# Side-chain choices in a nanobody against mitomycin resistance protein

The target was a bacterial mitomycin resistance protein. The modelled site spanned helices and a short loop, offering small hydrophobic side chains, exposed backbone and acidic residues to the nanobody's three binding loops, CDR1, CDR2 and CDR3. All structures and binding outcomes described here were computed, not measured.

Target sequence: MPKAETAALAKVLTDIPNIGASIAQDLHSVGINTPADVAHMDPLAVFEALRTPMGHRHDLCVLDTFMAAKKFMNGGPRQPWWDFTAERKALLAKHDRR

Starting nanobody sequence: EVQLVESGGGVVQPGGSLRLSCAASGFTISYYVMAWYRQAAGIERELIASITVLDRGDYVDSVKGRFTISRDNSENTMYLQMNSLRAEDTGLYYCARKRTVRSRPDYWGQGTLVTVSS

Predicted starting complex, target first:
């Protein structure tokens, strides 16, 4: 189960740090199929597109996971998703003010 | 309340062009898979184009190369540019919202009529 060391080594979604099989299936369901797609996605838009079978939003840490994955695919280091919680809170506070 | 309002339909000669619009309200269009369907007389609605959260369009073979789906997220509006129109393109065109690329739509517009006639 090796995670990719760099963006260039990620061949499938599950090679990306923090992205497991369940999250990869969710990404496929909204048309995010490859690591290159992750590099270009808007993490908030993707998070908002995803819903549980009951129609609820996913846990907010999933947005942290997408932010980490995008940064990694754009040349950032391997980082755990919880490094992004503060940035996510700031992003959502900015959206609430709009 | 979710609403989808199509416009831009009309009568056009074969080989002509039309641009359809779908104004969305009650939700943010960029957070969904969106689609255009069409319905000819006596036939069930058929999917013709869809657009994902990456703004990537996907098309059925009969319209590929002639139709272009797009959206303007600042205007919360989806478009269908239809070029090289043919008589078989005549029908009622619906915009639709989807949760996933494979799901049935959960909301529909009322449709806009396109007539291709000589």
């Amino acid at each position: 189960m090796p995670k990719a060391e760099t963006a260039a080594l990620a061949k499938v979604l599950t090679d990306i740090p923090n992205i497991g099989a369940s999250i990869a299936q969710d990404l496929h369901s909204v048309g995010i199929n490859t690591p290159a797609d992750v590099a270009h996605m808007d993490p908030l838009a993707v998070f908002e597109a995803l819903r549980t079978p009951m129609g609820h939003r996913h846990d907010l840490c999933v947005l942290d996971t997408f932010m980490a994955a995008k940064k990694f695919m754009n040349g950032g280091p391997r980082q755990p998703w919880w490094d992004f919680t503060a940035e996510r809170k700031a992003l959502l506070a900015k959206h609430d003010r709009r | 309340e979710v609403q989808l309002v199509e416009s831009g339909g009309g009568v056009v000669q074969p080989g002509g062009s039309l641009r359809l619009s779908c104004a969305a309200s009650g939700f943010t269009i960029s957070y969904y898979v969106m689609a255009w369907y069409r319905q000819a007389a006596g036939i069930e609605r058929e999917l013709i184009a869809s657009i994902t959260v990456l703004d990537r369009g996907d098309y059925v073979d009969s319209v590929k190369g002639r139709f272009t789906i797009s959206r303007d997220n600042s205007e919360n509006t989806m478009y269908l540019q239809m070029n090289s129109l043919r008589a078989e393109d005549t029908g009622l065109y619906y915009c639709a919202r989807k949760r996933t690329v494979r799901s049935r739509p959960d909301y529909w517009g009322q449709g806009t009529l396109v007539t291709v006639s000589s």

Each candidate was made from the current lead, the best design up to that point, and compared with it. Substitutions always refer to the binder.

## CDR2 and the surface around target Ile32

The first candidate carried T52N, replacing a CDR2 threonine that only grazed target Val30 and Gly31. It ranked worse, and the starting design remained the current lead. The model could not place the candidate confidently, so there were no reliable contacts to explain the result.

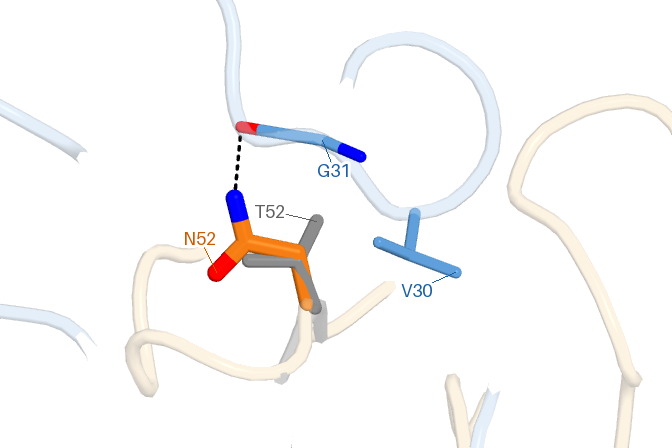
T52N is shown beside target Val30 and Gly31, with the old side chain gray, the new one orange and target residues blue. These views use one predicted model apiece and draw its polar contacts as dashes; some don't hold up in repeat predictions, and the text doesn't count them.

Next door, V53L lengthened a valine that rested against target Val30 and Ile32. Predicted binding was stronger, and this candidate became the current lead. The leucine contacted target Val46, suggesting that its extra carbon let it reach the hydrophobic face of a nearby helix.

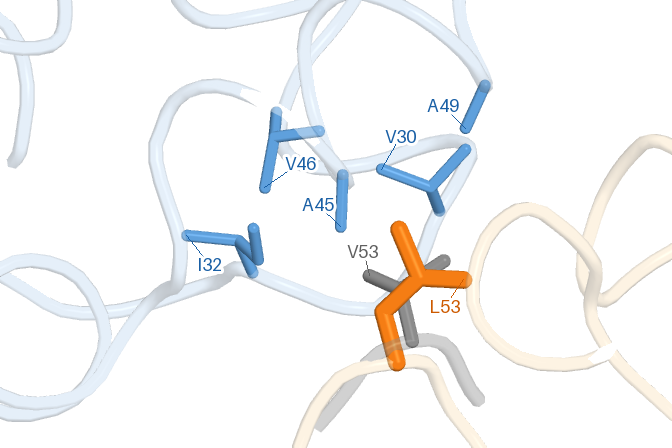
V53L is shown with target Val30, Ile32, Ala45, Val46 and Ala49.

L54V and R99L were introduced together. Binder Leu54 had touched target Ile32, Asp37, His40 and Met41, while Arg99 in CDR3 lay near the similarly charged target Arg51. The candidate ranked far better, and both substitutions were carried forward. Binder Val54 kept the leucine's contacts except His40, and binder Leu99 settled against target Thr52. Binder Val33, Thr52 and Leu53 also gained packing with target Val30, Gly31 and Ala49, respectively. Relief of charge repulsion and a closer CDR2 fit were both plausible, but their contributions could not be separated.

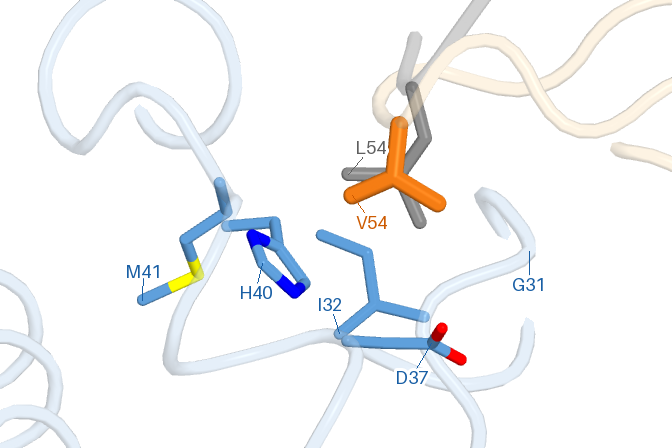
L54V is shown among target Gly31, Ile32, Asp37, His40 and Met41.

## CDR3 along target Ser29

V101H changed a valine that lay against target Ser29 and Val30 and made a backbone-to-backbone hydrogen bond with that serine. The substitution was expected to reduce affinity greatly and was dropped. No dependable pose emerged, though a larger, more polar ring may have fitted poorly where the two backbones met.

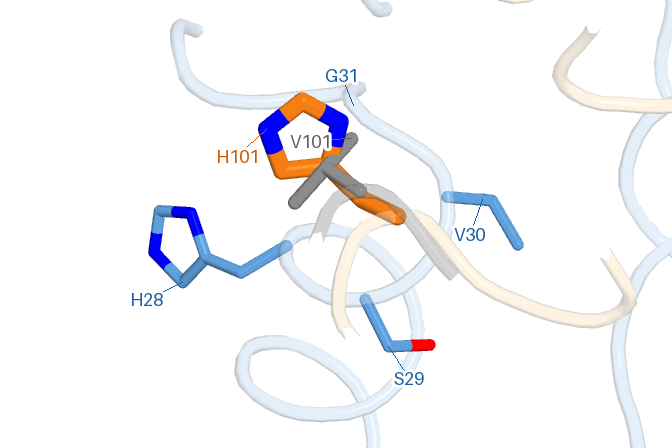
V101H is shown beside target His28, Ser29, Val30 and Gly31.

Binder Thr100, which touched target Ser29 and Pro53, was altered by T100Y. This candidate ranked far worse. The tyrosine kept only the Ser29 contact, while binder Leu99 and Val101 lost their packing with target Thr52 and Ser29, respectively. The bulky ring probably disturbed how this stretch of CDR3 lay on the target.

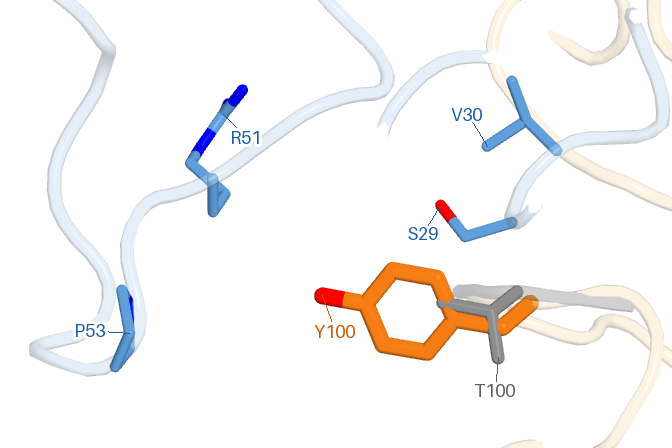
T100Y is shown with target Ser29, Val30, Arg51 and Pro53.

## CDR1 and CDR2 near target Gly31 and Ala45

T52Y put an aromatic ring in place of the threonine now resting on target Gly31. Predicted binding was weaker, so the threonine stayed. Tyrosine still touched that glycine, but binder Leu99 and Thr100 lost contact with target Thr52 and Pro53. Accommodating the ring may have shifted the nanobody enough to loosen CDR3.

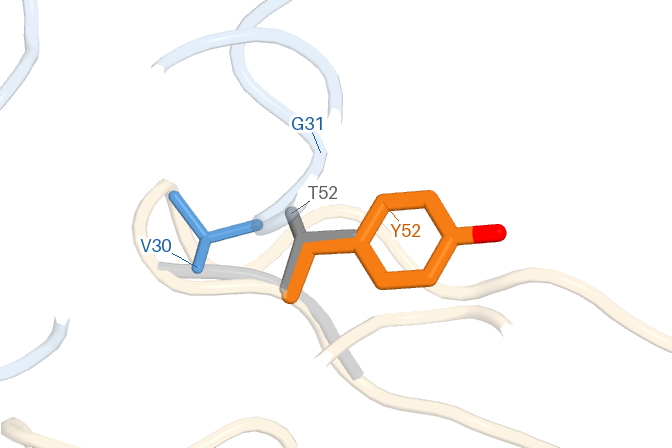
T52Y is shown next to target Val30 and Gly31.

Another candidate combined Y31L and L53E. In CDR1, Tyr31 had lain against target Ala45 and Glu48, while binder Leu53 by now contacted target Val30, Ala45 and Ala49. The pair ranked far worse and was set aside. The model gave no trustworthy pose. Burying a carboxylate among nonpolar side chains would probably have been costly, but losing the aromatic ring could also have contributed.

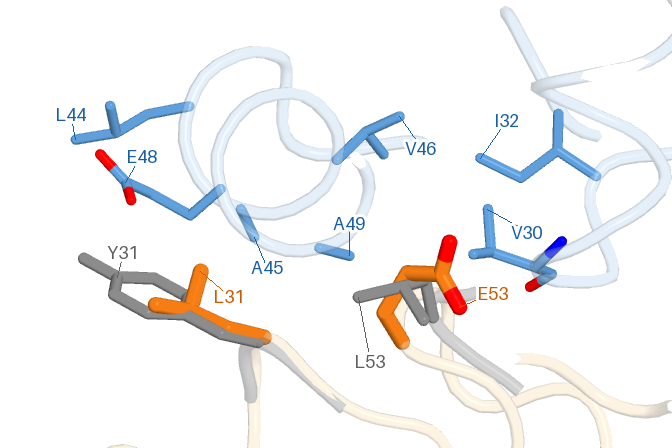
L53E and Y31L are laid onto the earlier design's pose, near target Val30, Ala45, Glu48 and Ala49.

## CDR3 and the region around target Pro53

T100L exchanged the threonine touching target Ser29 and Pro53 for a longer, nonpolar residue. Predicted binding was much weaker, and the current lead stood. Like tyrosine, leucine contacted target Ser29 but not Pro53, suggesting that the position suited threonine's compact branched shape, its hydroxyl, or both.

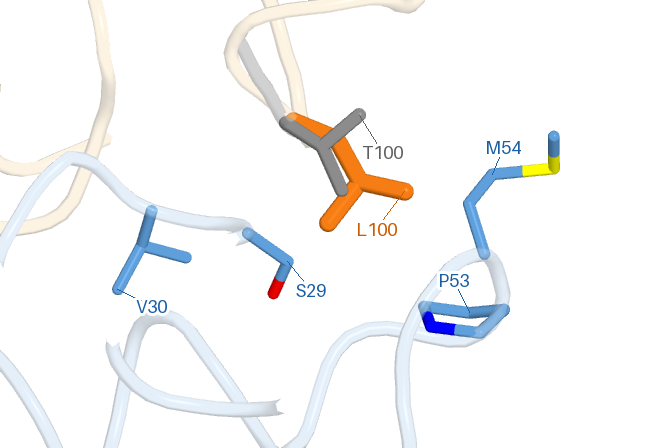
T100L is shown with target Ser29, Val30, Pro53 and Met54.

Farther along CDR3, R102K replaced an arginine that had no persistent contact with the target. The ranking was essentially unchanged, and arginine was retained. Lysine found no regular partner either, as seemed reasonable for a charge-preserving exchange outside the contact surface.

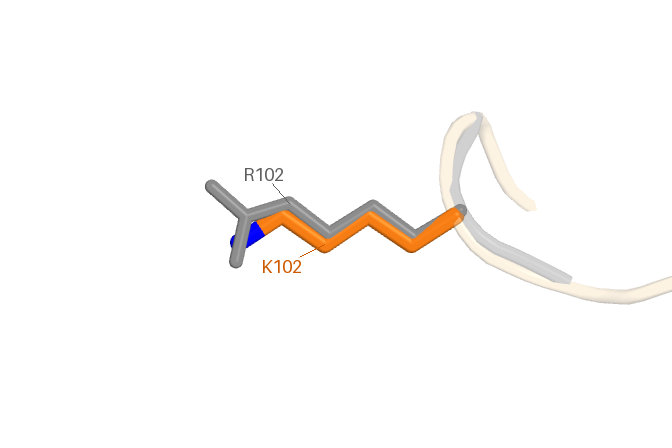
R102K is shown with no target residue near enough to be drawn.

L99R and V101I were then paired. Binder Leu99 had touched target Thr52, and binder Val101 had contacted target Ser29 and Val30. Expected affinity stayed about level, and neither substitution was kept. The restored arginine lay against target Arg51 despite their like charges. Isoleucine preserved valine's packing and backbone hydrogen bond and also reached target Gly31. Elsewhere, binder Leu53 gained a backbone hydrogen bond with target Val30, while binder Thr100 lost target Pro53. Gains and losses may have cancelled, or each substitution may have mattered little.

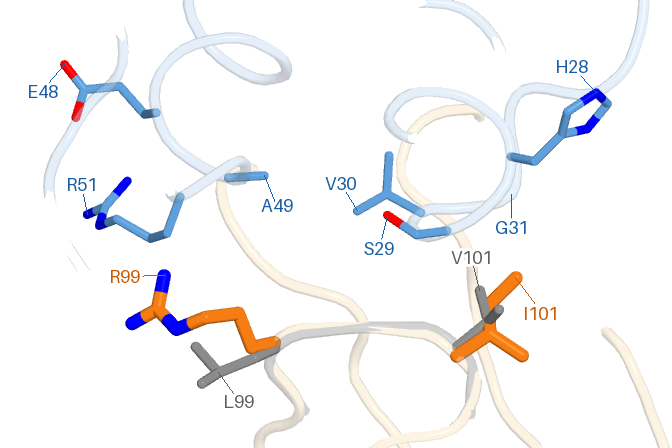
V101I and L99R are shown with target residues including Ser29, Val30, Gly31 and Arg51.

## The target's Gly31 loop and Glu48 helix

T52S removed a methyl group from the threonine contacting target Gly31. The candidate ranked about the same, leaving the current lead in place. Serine maintained the contact, so the methyl group apparently contributed little.

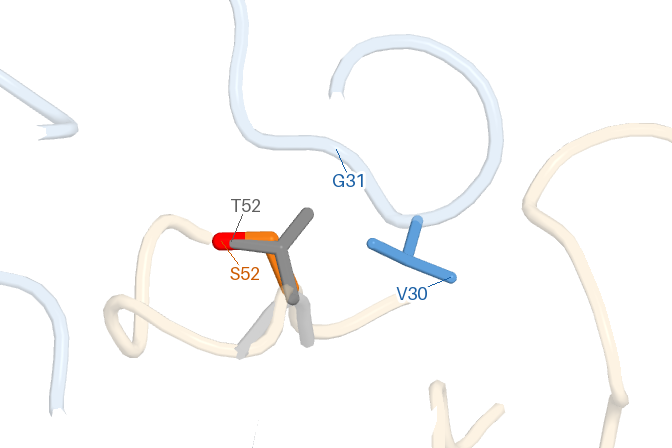
T52S is shown beside target Val30 and Gly31.

Y31E placed an acidic residue where tyrosine had covered target Ala45 and Glu48. A large reduction in affinity was predicted, and tyrosine was kept. Glutamate touched the same two residues, but binder Leu99 and Thr100 lost target Thr52 and Pro53. A negative charge beside target Glu48, together with loss of the broad ring, probably made a poor match even though the local partners were unchanged.

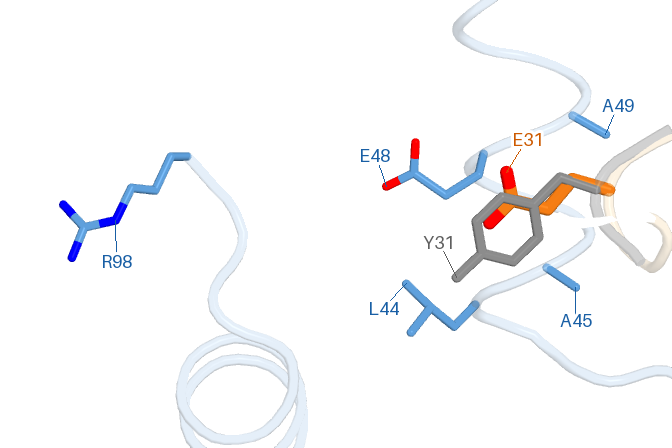
Y31E is shown with target Leu44, Ala45, Glu48, Ala49 and Arg98.

## CDR3 against target Ser29 and Val30

V101S put a small polar residue in place of the valine that met target Ser29 and Val30. It ranked far worse and was discarded. Its position on the target could not be modelled with confidence. Alongside the histidine result and the tolerated isoleucine-containing pair, this suggested a need for a branched hydrophobic side chain, perhaps to support the backbone hydrogen bond.

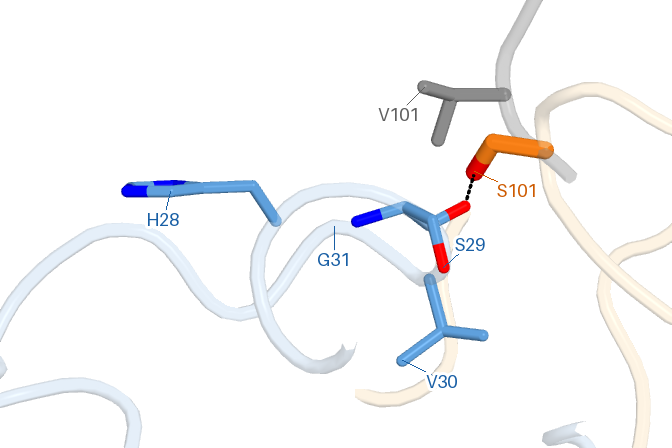
V101S is shown near target His28, Ser29, Val30 and Gly31.

With T100F, phenylalanine replaced the threonine contacting target Ser29 and Pro53. Predicted binding was far weaker, and threonine remained. As with tyrosine, the ring touched only target Ser29, and binder Leu99 and Val101 each lost a packing contact. All three larger replacements had lost target Pro53, but so had the L99R and V101I candidate without a net penalty. Poor accommodation of bulk was therefore a likelier explanation than that missing contact alone.

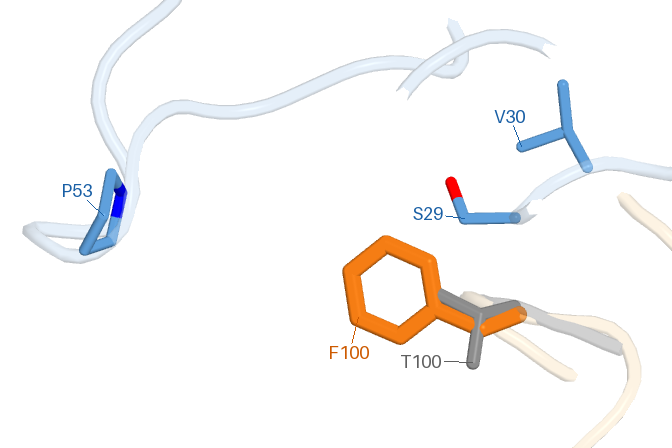
T100F is shown with target Ser29, Val30 and Pro53.

## CDR1 and CDR2 from target Gly31 to Glu48

T52N was applied to the current lead, in which binder Thr52 rested on target Gly31. The substitution was expected to enhance affinity and was carried forward. Asparagine kept the packing and formed a hydrogen bond to that glycine's backbone, while binder Leu53 gained a backbone-to-backbone bond with target Val30. The same substitution had ranked worse in the starting design. The intervening V53L, L54V and R99L substitutions had presumably positioned CDR2 so that the amide could reach a partner.

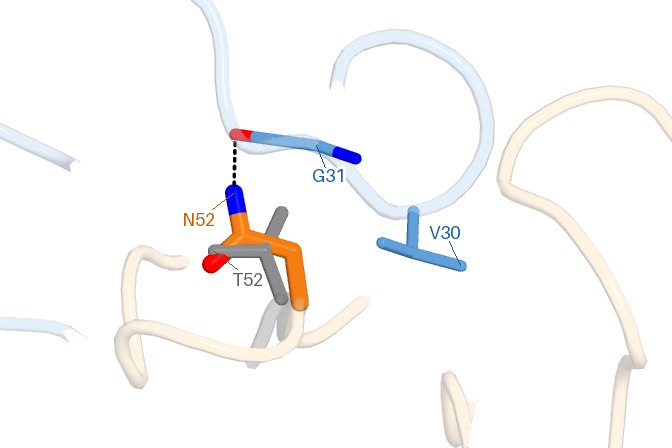
T52N is shown alongside target Val30 and Gly31.

Y31L was also combined with R56S. Binder Tyr31 had contacted target Ala45 and Glu48, while Arg56 in CDR2 made a salt bridge with target Asp37 and a hydrogen bond to the target Gly31 backbone. This candidate ranked far worse and was not adopted. Leucine retained tyrosine's partners, but serine made no lasting contact, and binder Leu53 lost both its backbone bond with target Val30 and its packing with target Ala45. Removing the arginine's anchoring interactions plausibly loosened CDR2, although neither substitution was tested alone.

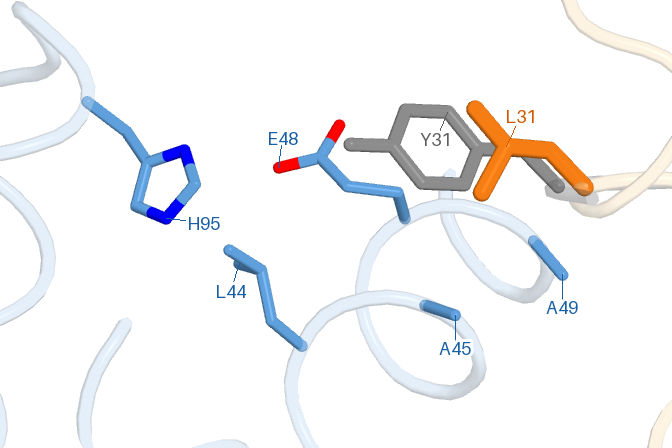
Y31L is shown with target Leu44, Ala45, Glu48, Ala49 and His95.

## The whole interface

The best design overall carried T52N, V53L, L54V and R99L. It ranked far better than the starting nanobody, and its interface was predicted with confidence.

Final nanobody sequence: EVQLVESGGGVVQPGGSLRLSCAASGFTISYYVMAWYRQAAGIERELIASINLVDRGDYVDSVKGRFTISRDNSENTMYLQMNSLRAEDTGLYYCARKLTVRSRPDYWGQGTLVTVSS

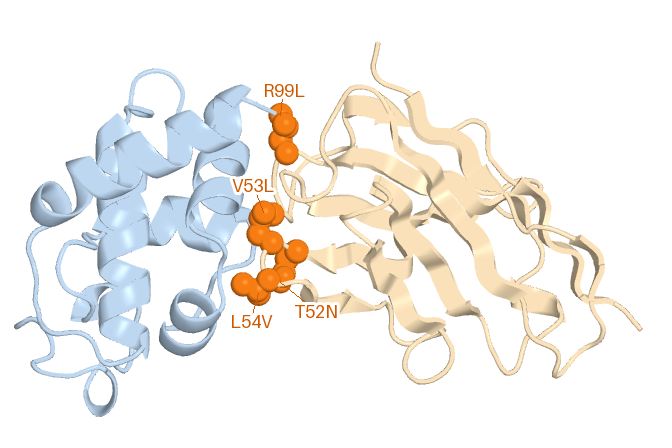
The final complex is shown with the target pale blue, the binder pale orange and the side chains that differ from the start as orange spheres.

The predictions favored a binder that paired with the target backbone from Ser29 to Gly31 and surrounded those hydrogen bonds with close packing. In CDR2, this meant an amide at position 52 once the surrounding residues suited it, leucine at 53 against target Val30, Ala45 and Ala49, and arginine at 56 facing target Asp37. Valine at binder position 54 and uncharged leucine at 99 were favored as a pair. CDR3 fared best with compact threonine at 100 and a branched hydrophobic residue at 101, and CDR1 with tyrosine at 31.

The predictions disfavored bulky residues at binder position 100, tyrosine at 52, histidine or serine at 101, and glutamate at 31 beside target Glu48. With less certainty, because each came paired with Y31L, they also argued against placing an acid at binder position 53 or giving up the arginine at 56.